The target is an alpha/beta hydrolase family protein: MVIHDINQNKREVILLIHPMNFSGKMMMDSMAKELGCEYLYIVPDLSGHGEAKDDPYVSTAEEAATLAHYLKEHDLCTIKLAFGASLGGGVLFELLQDQSLHFQKLFFEGTSFCEQAGLLSKMLEHVFLSKQKKARQDPKPLIDKVAKRYGIYANMLFDTLVTMDKQSIKNIVYDCGHIRLPHLSEDTKQDTIFSYGDKNLNVGHARRSIKKHYPRKN

The starting binder is a nanobody (VHH): QVQLQESGGGLVQPGGSLRLSCAASGFTDPPEGESWVRQAPGEGREWVSYINWEGDFIYYADSVKGRFTIARDNVKNTLYLLMDSLKSDDTAVYYCARIIAVDVFGGWAVEVDVWGQGTQVTVSS

Predicted structure:
């Protein structure tokens, strides 16, 4: 893991944790400009990604432990807003188990909470390994497709897809399918937002799990 | 535009066999793959089997491995599930699903593009 901090002279902390195949730079470019310049941004490259591409990914728990150690060591234990997308949401959930960290607002984008996601993880593992193999053999079709959707980030996304080792891919896909819901206080529940795309396979199950574990008052 | 219609369900005794069919119409670009999913009364959906579009990657749930076979007829554009040695635990509504890979923040996810209507399989002595 490589952790980037931006605006080190600011006191209010925003934590941005990227999804699989993204990087801290992409999170900064897409998120921090919209949130403004008045915040200290903590933006990790998770293992296997960005500047940490040579670091093997083991688990969301290990990524969370490294990030928690950094936050505590730098006296950044109060986080105004933490954002986690997909895999990054899994890391954020593991962070919430650290009682020495205080999160004022939480935002989760496309994060799975499905206990039966193990079979879906097998399909996703195969898709990623297949796409990686095809991209190594014939890179132009994938580069062109990614460029059409992601523009200037196409080469970075392509490099991440072709350089990640198979065991890191397997571990990431496994963790995305096995995210556990933490216990949240009533105040934290009121300050937590979950967002999903319409076609996400886990949307129905995730909504039921969220309602079961985080019922609203009234 | 793609529509999926299952058929071949019914009542069968334990140890019996059935062949489920899933006919696809309204052709578009090839999917990433196709799956059979089942739902027993009062339970969640269980992913039974998956075949990729090329047909060179096949998965079975442990509960059906060695008893069920997934296959596709490209001429008829039909997905099959051959079910042998049926058990009472196999009683469920069986759905076929067209699986696509989508980009999510530069990563990959799998989504169901289209669900079938479902066909009932009942295994009863």
């Amino acid at each position: 893991m490589v952790i980037h901090d931006i605006n080190q002279n600011k006191r209010e902390v925003i934590l941005l944790i990227h999804p699989m195949n993204f990087s801290g730079k992409m999170m900064m470019d897409s998120m921090a400009k919209e949130l403004g310049c008045e915040y200290l941004y903590i933006v990790p490259d998770l293992s296997g990604h960005g500047e940490a591409k040579d670091d093997p990914y083991v688990s969301t728990a290990e990524e969370a432990a490294t990030l928690a150690h950094y936050l505590k060591e730098h006296d950044l234990c109060t986080i105004k807003l933490a954002f986690g997308a997909s895999l990054g949401g899994g890391v954020l959930f593991e962070l919430l188990q650290d009682q020495s960290l205080h999160f004022q607002k939480l935002f989760f984008e496309g994060t799975s909470f499905c206990e039966q996601a193990g079979l879906l993880s097998k399909m996703l593992e195969h898709v990623f390994l297949s796409k990686q193999k095809k991209a190594r053999q014939d890179p132009k079709p994938l580069i062109d497709k990614v460029a059409k959707r992601y523009g200037i980030y196409a080469n970075m996304l392509f490099d991440t897809l072709v350089t990640m080792d198979k065991q890191s891919i397997k571990n990431i896909v496994y963790d995305c399918g096995h995210i556990r819901l933490p216990h949240l206080s009533e105040d934290t529940k009121q300050d937590t937002i979950f967002s999903y795309g319409d076609k996400n396979l886990n949307v129905g199950h995730a909504r039921r799990s969220i309602k079961k574990h985080y019922p609203r008052k009234n | 535009q793609v529509q999926l219609q299952e058929s071949g369900g019914g009542l069968v005794q334990p140890g019996g066999s059935l062949r489920l069919s899933c006919a696809a119409s309204g052709f578009t670009d090839p999917p990433e793959g196709e799956s059979w999913v089942r739902q027993a009364p009062g339970e969640g959906r269980e992913w039974v089997s998956y075949i990729n579009w090329e047909g060179d990657f096949i998965y079975y749930a442990d509960s059906v491995k060695g008893r069920f076979t997934i296959a596709r007829d490209n001429v008829k554009n039909t997905l099959y599930l051959l079910m042998d040695s049926l058990k009472s635990d196999d009683t469920a509504v069986y759905y076929c699903a067209r699986i696509i890979a989508v980009d999510v923040f530069g990563g990959w996810a799998v989504e169901v593009d289209v669900w079938g209507q479902g066909t009932q399989v009942t295994v009863s002595s």

Numbering runs sequentially along each chain, not by an antibody scheme. The site combines a largely hydrophobic helical face, target Leu119 to Lys131, with helical Arg149 and Tyr150 and loops around target Phe22 and Leu201. The binder's CDR1, CDR2 and framework Trp47 meet that face, while CDR3 extends to the loops. All structures and outcomes here are computational predictions, untested by experiment.

## Round 1

Predicted affinity is lower with p.Ala101Met + p.Trp108Phe + p.Glu111Thr + p.Val112Ile. Binder Trp108 originally lies against target Phe128, Lys131, Leu142 and Leu161, a patch that a smaller ring may fill less well. The variant cannot be placed reliably, so contacts cannot settle the cause. The starting sequence remains the working design.

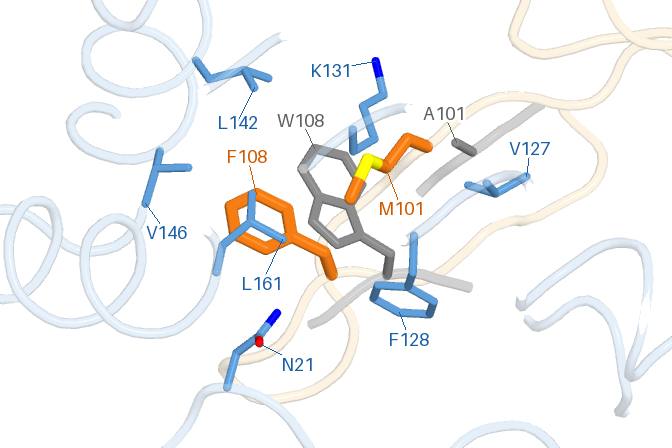
The swaps p.Trp108Phe + p.Ala101Met near target Val127, Phe128 and Lys131, with old side chains gray, new ones orange and target residues blue. The close-ups each come from a single predicted structure, whose polar contacts are dashed; a bond that most other predictions lack is treated as absent in the text.

## Round 2

The pair p.Asn52Asp + p.Gly107Arg reduces predicted binding and is dropped. Beforehand, binder Asn52 only grazes target His126, and binder Gly107 brushes target Met20, Asn21 and Phe128. Arginine may be too bulky there, but the variant has no dependable pose to confirm it.

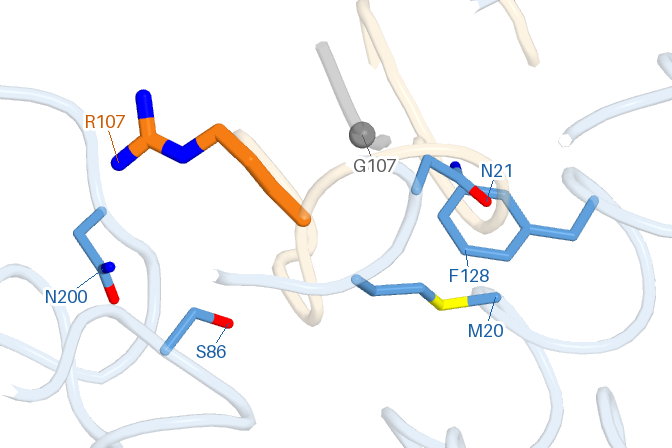
The swap p.Gly107Arg, overlaid on the earlier pose, near target Met20, Asn21 and Phe128.

## Round 3

With p.Tyr50Trp + p.Asp103Glu, predicted binding improves. The broader ring of binder Trp50 keeps target Met123 and adds His126. Binder Glu103, one carbon longer than aspartate, trades contacts with target Arg149 and Tyr150 for a salt bridge to Lys145. Binder Asn52, Ala101 and Val110 also gain packing on the helical face, suggesting a closer fit. Both swaps enter the working design.

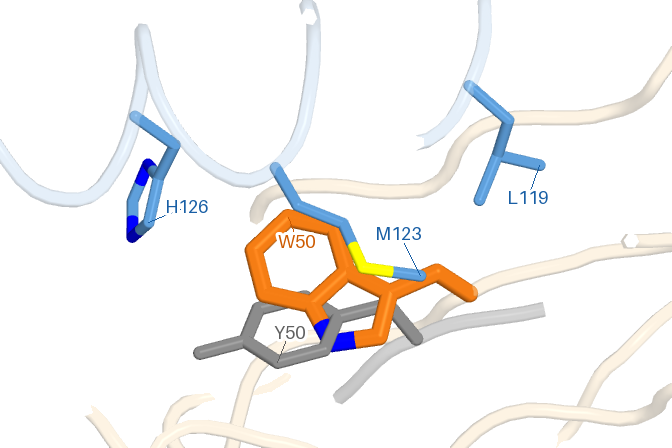
The swap p.Tyr50Trp beside target Leu119, Met123 and His126.

## Round 4

Predicted affinity is higher after p.Phe105Val + p.Glu111Arg. Binder Val105 still touches target Pro19 and Phe22, exchanging Ala85 for Leu201. Binder Arg111 finds no stable partner, giving up glutamate's packing and its hydrogen bond to the target Asn200 backbone. The benefit may be indirect, as binder Ile99 and Val110 now reach target Met123 and Leu124, respectively. Both swaps are kept.

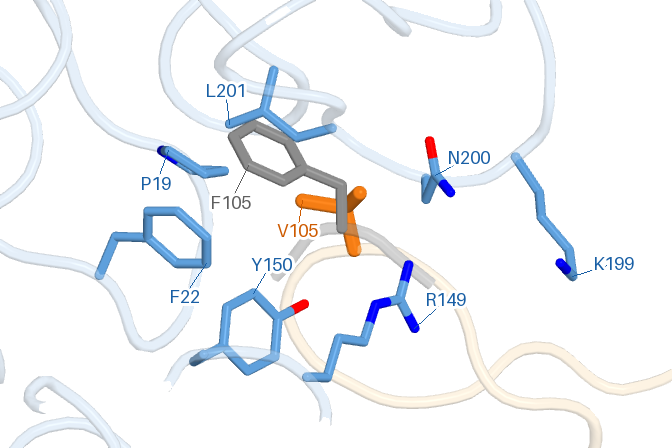
The swap p.Phe105Val among target Pro19, Phe22 and Leu201.

## Round 5

The set p.Trp50Tyr + p.Ala101Tyr + p.Val105Tyr + p.Gly106Trp sharply reduces predicted binding and is discarded. Binder Gly106 had a backbone hydrogen bond to target Asn21; tryptophan instead lodges among target Pro19, Phe22 and Met27, while binder Tyr105 is left with glancing contacts. The binder moves, and its Trp108 loses target Val127 and Phe128. Added bulk in CDR3 probably disrupts the wider fit.

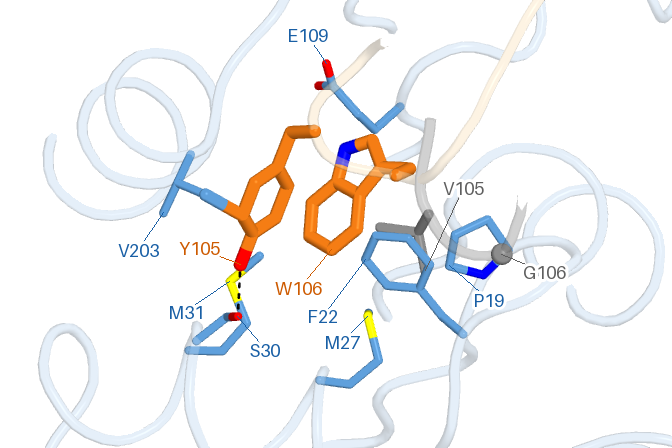
The swaps p.Gly106Trp + p.Val105Tyr near target Pro19, Phe22 and Met27, with the old binder overlaid on the new pose.

## Round 6

For p.Glu32Gly + p.Trp50Leu, predicted affinity is much lower. Glycine removes binder Glu32's packing on target Val127 and its salt bridge to Lys131. Binder Leu50 retains target Leu119 and Met123 but not His126, and the pose changes. Shrinking two side chains on the same face may leave too little support. Neither is kept.

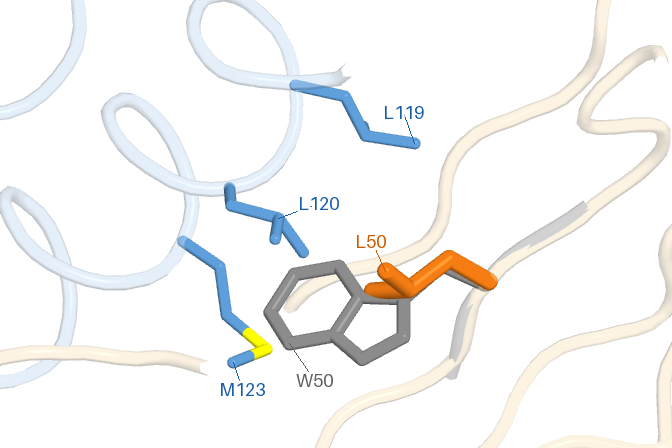
The swap p.Trp50Leu by target Leu119, Leu120 and Met123, with the old binder overlaid on the new pose.

## Round 7

Predicted binding falls steeply with p.Glu32Tyr + p.Asn52Leu + p.Tyr59Ser + p.Ile99Leu. All four original residues touch the helical face, with binder Glu32 pairing with target Lys131 and binder Asn52 hydrogen-bonding to target His126. Losing those polar links may matter, though no trustworthy pose emerges. The working design stands.

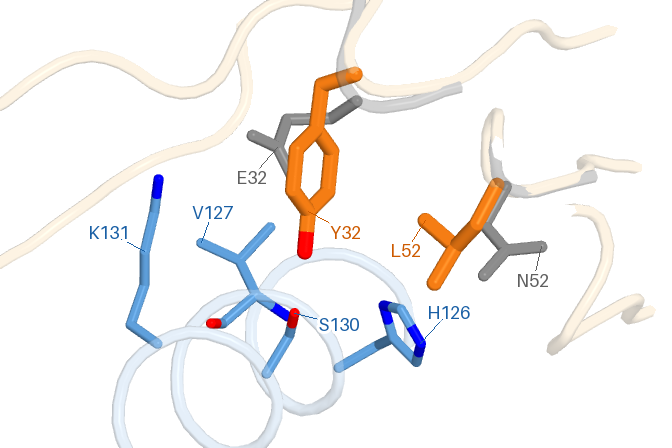
The swaps p.Glu32Tyr + p.Asn52Leu, overlaid on the earlier pose, near target His126, Val127 and Lys131.

## Round 8

Combining p.Asn52Tyr + p.Gly106His + p.Trp108Leu + p.Val110Phe gives far lower predicted affinity, and the set is dropped. It enlarges three small contact residues and shrinks binder Trp108, which spanned target Val127, Phe128 and their neighbours. A shape mismatch is plausible, but the variant's placement is too uncertain to tell.

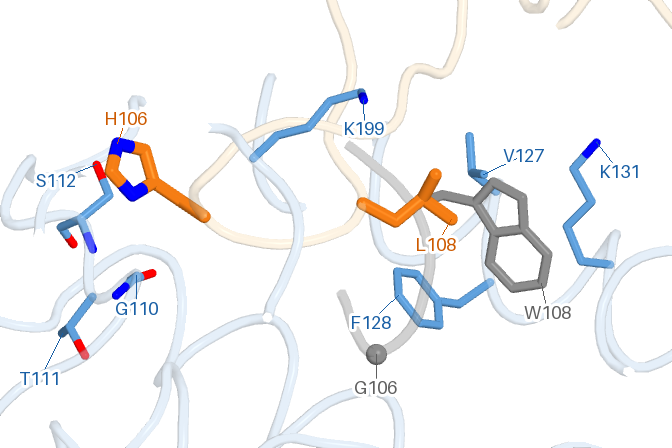
The swaps p.Trp108Leu + p.Gly106His, overlaid on the earlier pose, near target Val127, Phe128 and Lys131.

## Round 9

With p.Glu103Asp + p.Gly107Thr, predicted binding is greatly reduced. Binder Asp103 forms a salt bridge with target Arg149 instead of Lys145, and binder Thr107 presses on target Met20 and Phe128. Despite these contacts, the binder shifts and loses packing against target Leu119, Leu120 and His126. Threonine may restrict a loop shape that glycine allows. Both swaps are set aside.

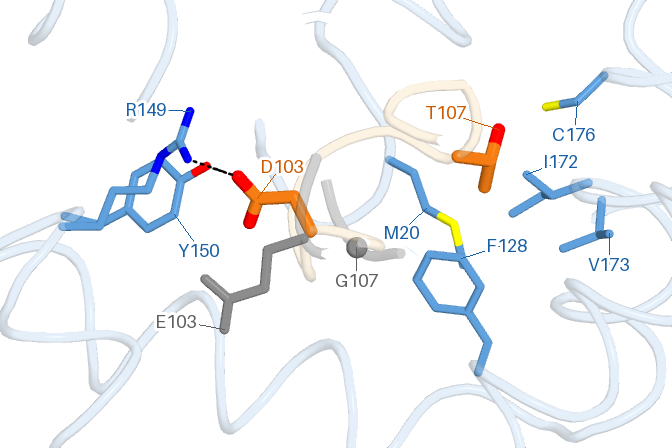
The swaps p.Glu103Asp + p.Gly107Thr with target Met20, Phe128, Arg149 and Tyr150.

## Round 10

Predicted affinity is far lower for p.Ile99Pro + p.Val104Thr + p.Val105Leu + p.Gly106Ala. Binder Thr104 loses target Lys199, binder Leu105 holds only target Phe22, and binder Ala106 lacks the hydrogen bond to target Asn21. The pose moves too, perhaps because adding proline and removing glycine reshapes CDR3. None is carried forward.

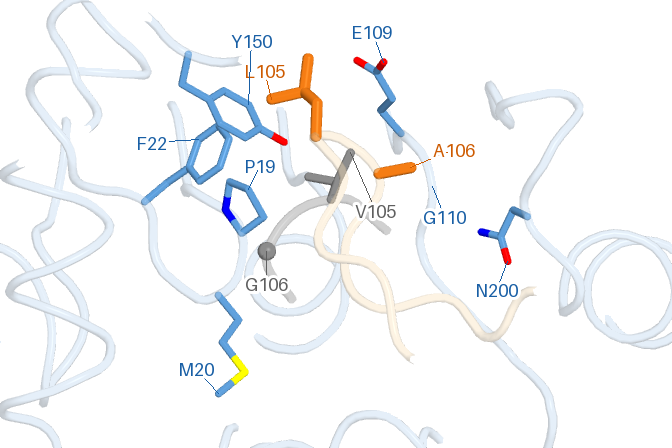
The swaps p.Val105Leu + p.Gly106Ala near target Pro19, Phe22 and Glu109.

## Round 11

The set p.Trp50Leu + p.Tyr59Glu + p.Ile99Val + p.Val110Leu improves predicted binding and becomes the working design. Binder Leu110 adds target Leu120 to Met123 and Leu124, extending the hydrophobic contact as binder Val99 recedes. Binder Glu59 gives up target Leu119 but pairs with the positive charge of Lys122. Binder Glu32 loses its salt bridge and gains packing on target Met123.

Binder Leu50 also appeared in round 6, so that loss may reflect the removal of Glu32, or leucine may need these accompanying swaps.

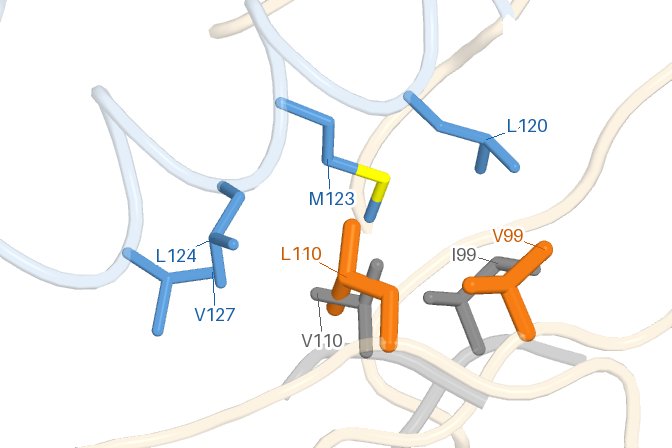
The swaps p.Val110Leu + p.Ile99Val beside target Leu120, Met123 and Leu124.

## Round 12

After p.Val105Phe + p.Trp108Ile, predicted affinity is lower. Binder Phe105 gains target Ala85 and Glu109 but loses Leu201, while binder Ile108 picks up target Leu124 and no longer reaches Leu161. The result fits a preference for valine and tryptophan at these positions, without separating the two. Both swaps are dropped.

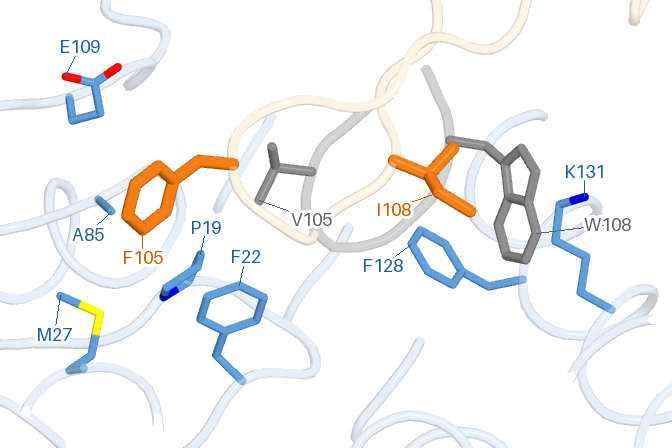
The swaps p.Val105Phe + p.Trp108Ile with target Pro19, Phe22, Phe128 and Lys131.

## Round 13

The pair p.Glu59Tyr + p.Val105Gly strongly reduces predicted binding and is not kept. Binder Tyr59 returns to target Leu119, forfeiting the Lys122 salt bridge. Binder Gly105 makes a backbone hydrogen bond to target Tyr150 but has no side chain to cover Pro19, Phe22 and Leu201. The binder repositions and loses its bond to target Asn21, suggesting that valine helps seat the loop.

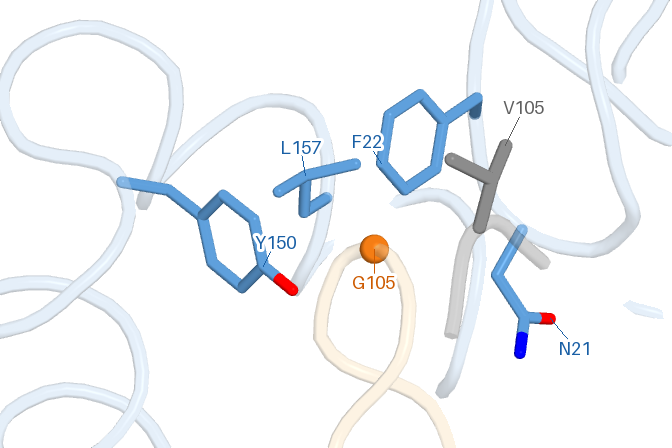
The swap p.Val105Gly near target Asn21, Phe22 and Tyr150, with the old binder overlaid on the new pose.

## Round 14

Predicted binding is essentially unchanged by p.Phe57Leu + p.Glu103Ser. Binder Leu57 keeps target Met123 and His126 but loses Lys122, and binder Ser103 makes a backbone hydrogen bond to target Arg149. The salt bridges to target Lys122 and Lys145 both disappear, so they seem dispensable here, perhaps offset by new packing from binder Val99 and Trp108. The working design stays as it is.

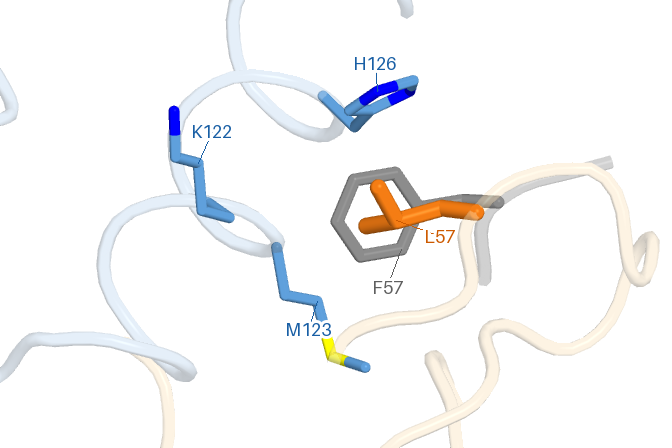
The swap p.Phe57Leu beside target Lys122, Met123 and His126.

## Round 15

With p.Trp108Pro + p.Leu110Ala, predicted affinity is much lower. Binder Pro108 loses target Lys131 and Leu161, and binder Ala110 loses target Met123. The complex rearranges, bringing proline against target Ile172, Val173 and Cys176, apparently a poor substitute for two large hydrophobic side chains. Neither swap is retained.

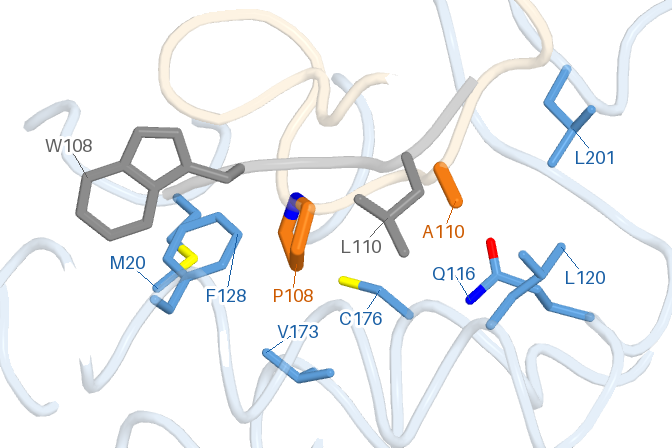
The swaps p.Trp108Pro + p.Leu110Ala near target Leu120, Phe128 and Val173, with the old binder overlaid on the new pose.

## Round 16

The pair p.Gly106Met + p.Gly107Tyr reduces predicted binding and is dropped. In an altered pose, binder Met106 replaces the backbone hydrogen bond with packing on target Asn21, Val146 and Leu161, while binder Tyr107 finds no lasting contact. This stretch of the loop seems to suit glycine's small size and flexibility.

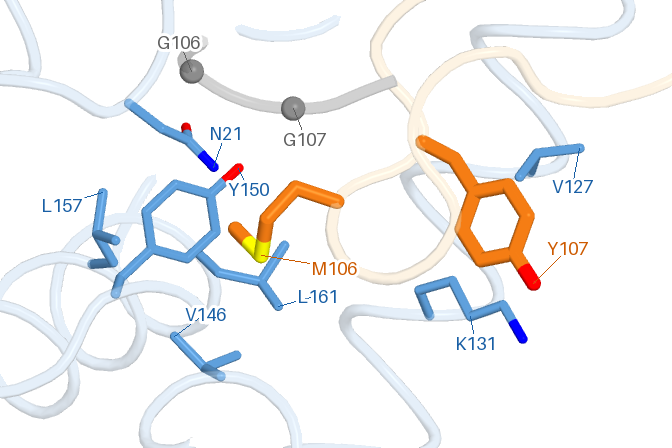
The swaps p.Gly106Met + p.Gly107Tyr near target Asn21, Val146 and Leu161, with the old binder overlaid on the new pose.

## What the predictions favor

The best design overall carries the swaps of rounds 3, 4 and 11: QVQLQESGGGLVQPGGSLRLSCAASGFTDPPEGESWVRQAPGEGREWVSLINWEGDFIEYADSVKGRFTIARDNVKNTLYLLMDSLKSDDTAVYYCARVIAVEVVGGWALRVDVWGQGTQVTVSS

It differs from the start by p.Tyr50Leu + p.Tyr59Glu + p.Ile99Val + p.Asp103Glu + p.Phe105Val + p.Val110Leu + p.Glu111Arg. Its predicted affinity is far higher, with moderate confidence in the modelled interface.

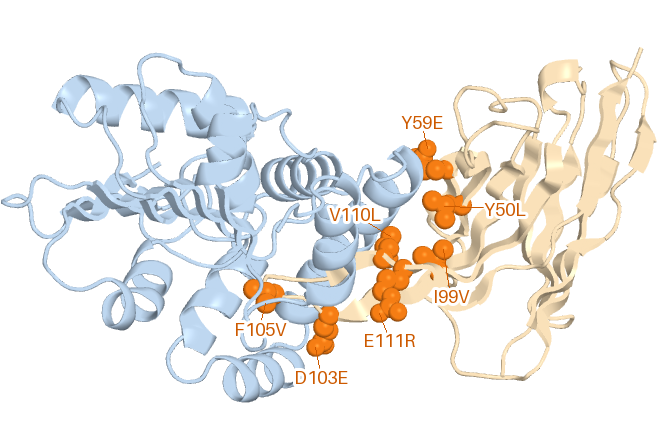
The whole final complex, with the target pale blue, the binder pale orange and side chains that differ from the start as orange spheres.

Because swaps always come in groups, preferences at single positions are inferences. The predictions favor hydrophobic cover of target Leu119, Leu120, Met123 and Leu124, supplied by binder Trp47, Leu50 and Leu110. Around it, binder Glu32 and Phe57 add packing, and binder Asn52 hydrogen-bonds to target His126. Binder Glu59 and Glu103 complement target Lys122 and Lys145, although those salt bridges appear replaceable.

In CDR3, the predictions favor a compact hydrophobic residue, binder Val105, against target Pro19, Phe22 and Leu201, and a large aromatic, binder Trp108, against target Phe128, Lys131 and Leu161. Between them sit binder Gly106, whose backbone bonds to target Asn21, and binder Gly107. The changes to avoid are enlarging either glycine, shrinking Trp108, or replacing Glu32 or Asn52: every binder variant that includes one has lower predicted affinity, even when it gains contacts of its own.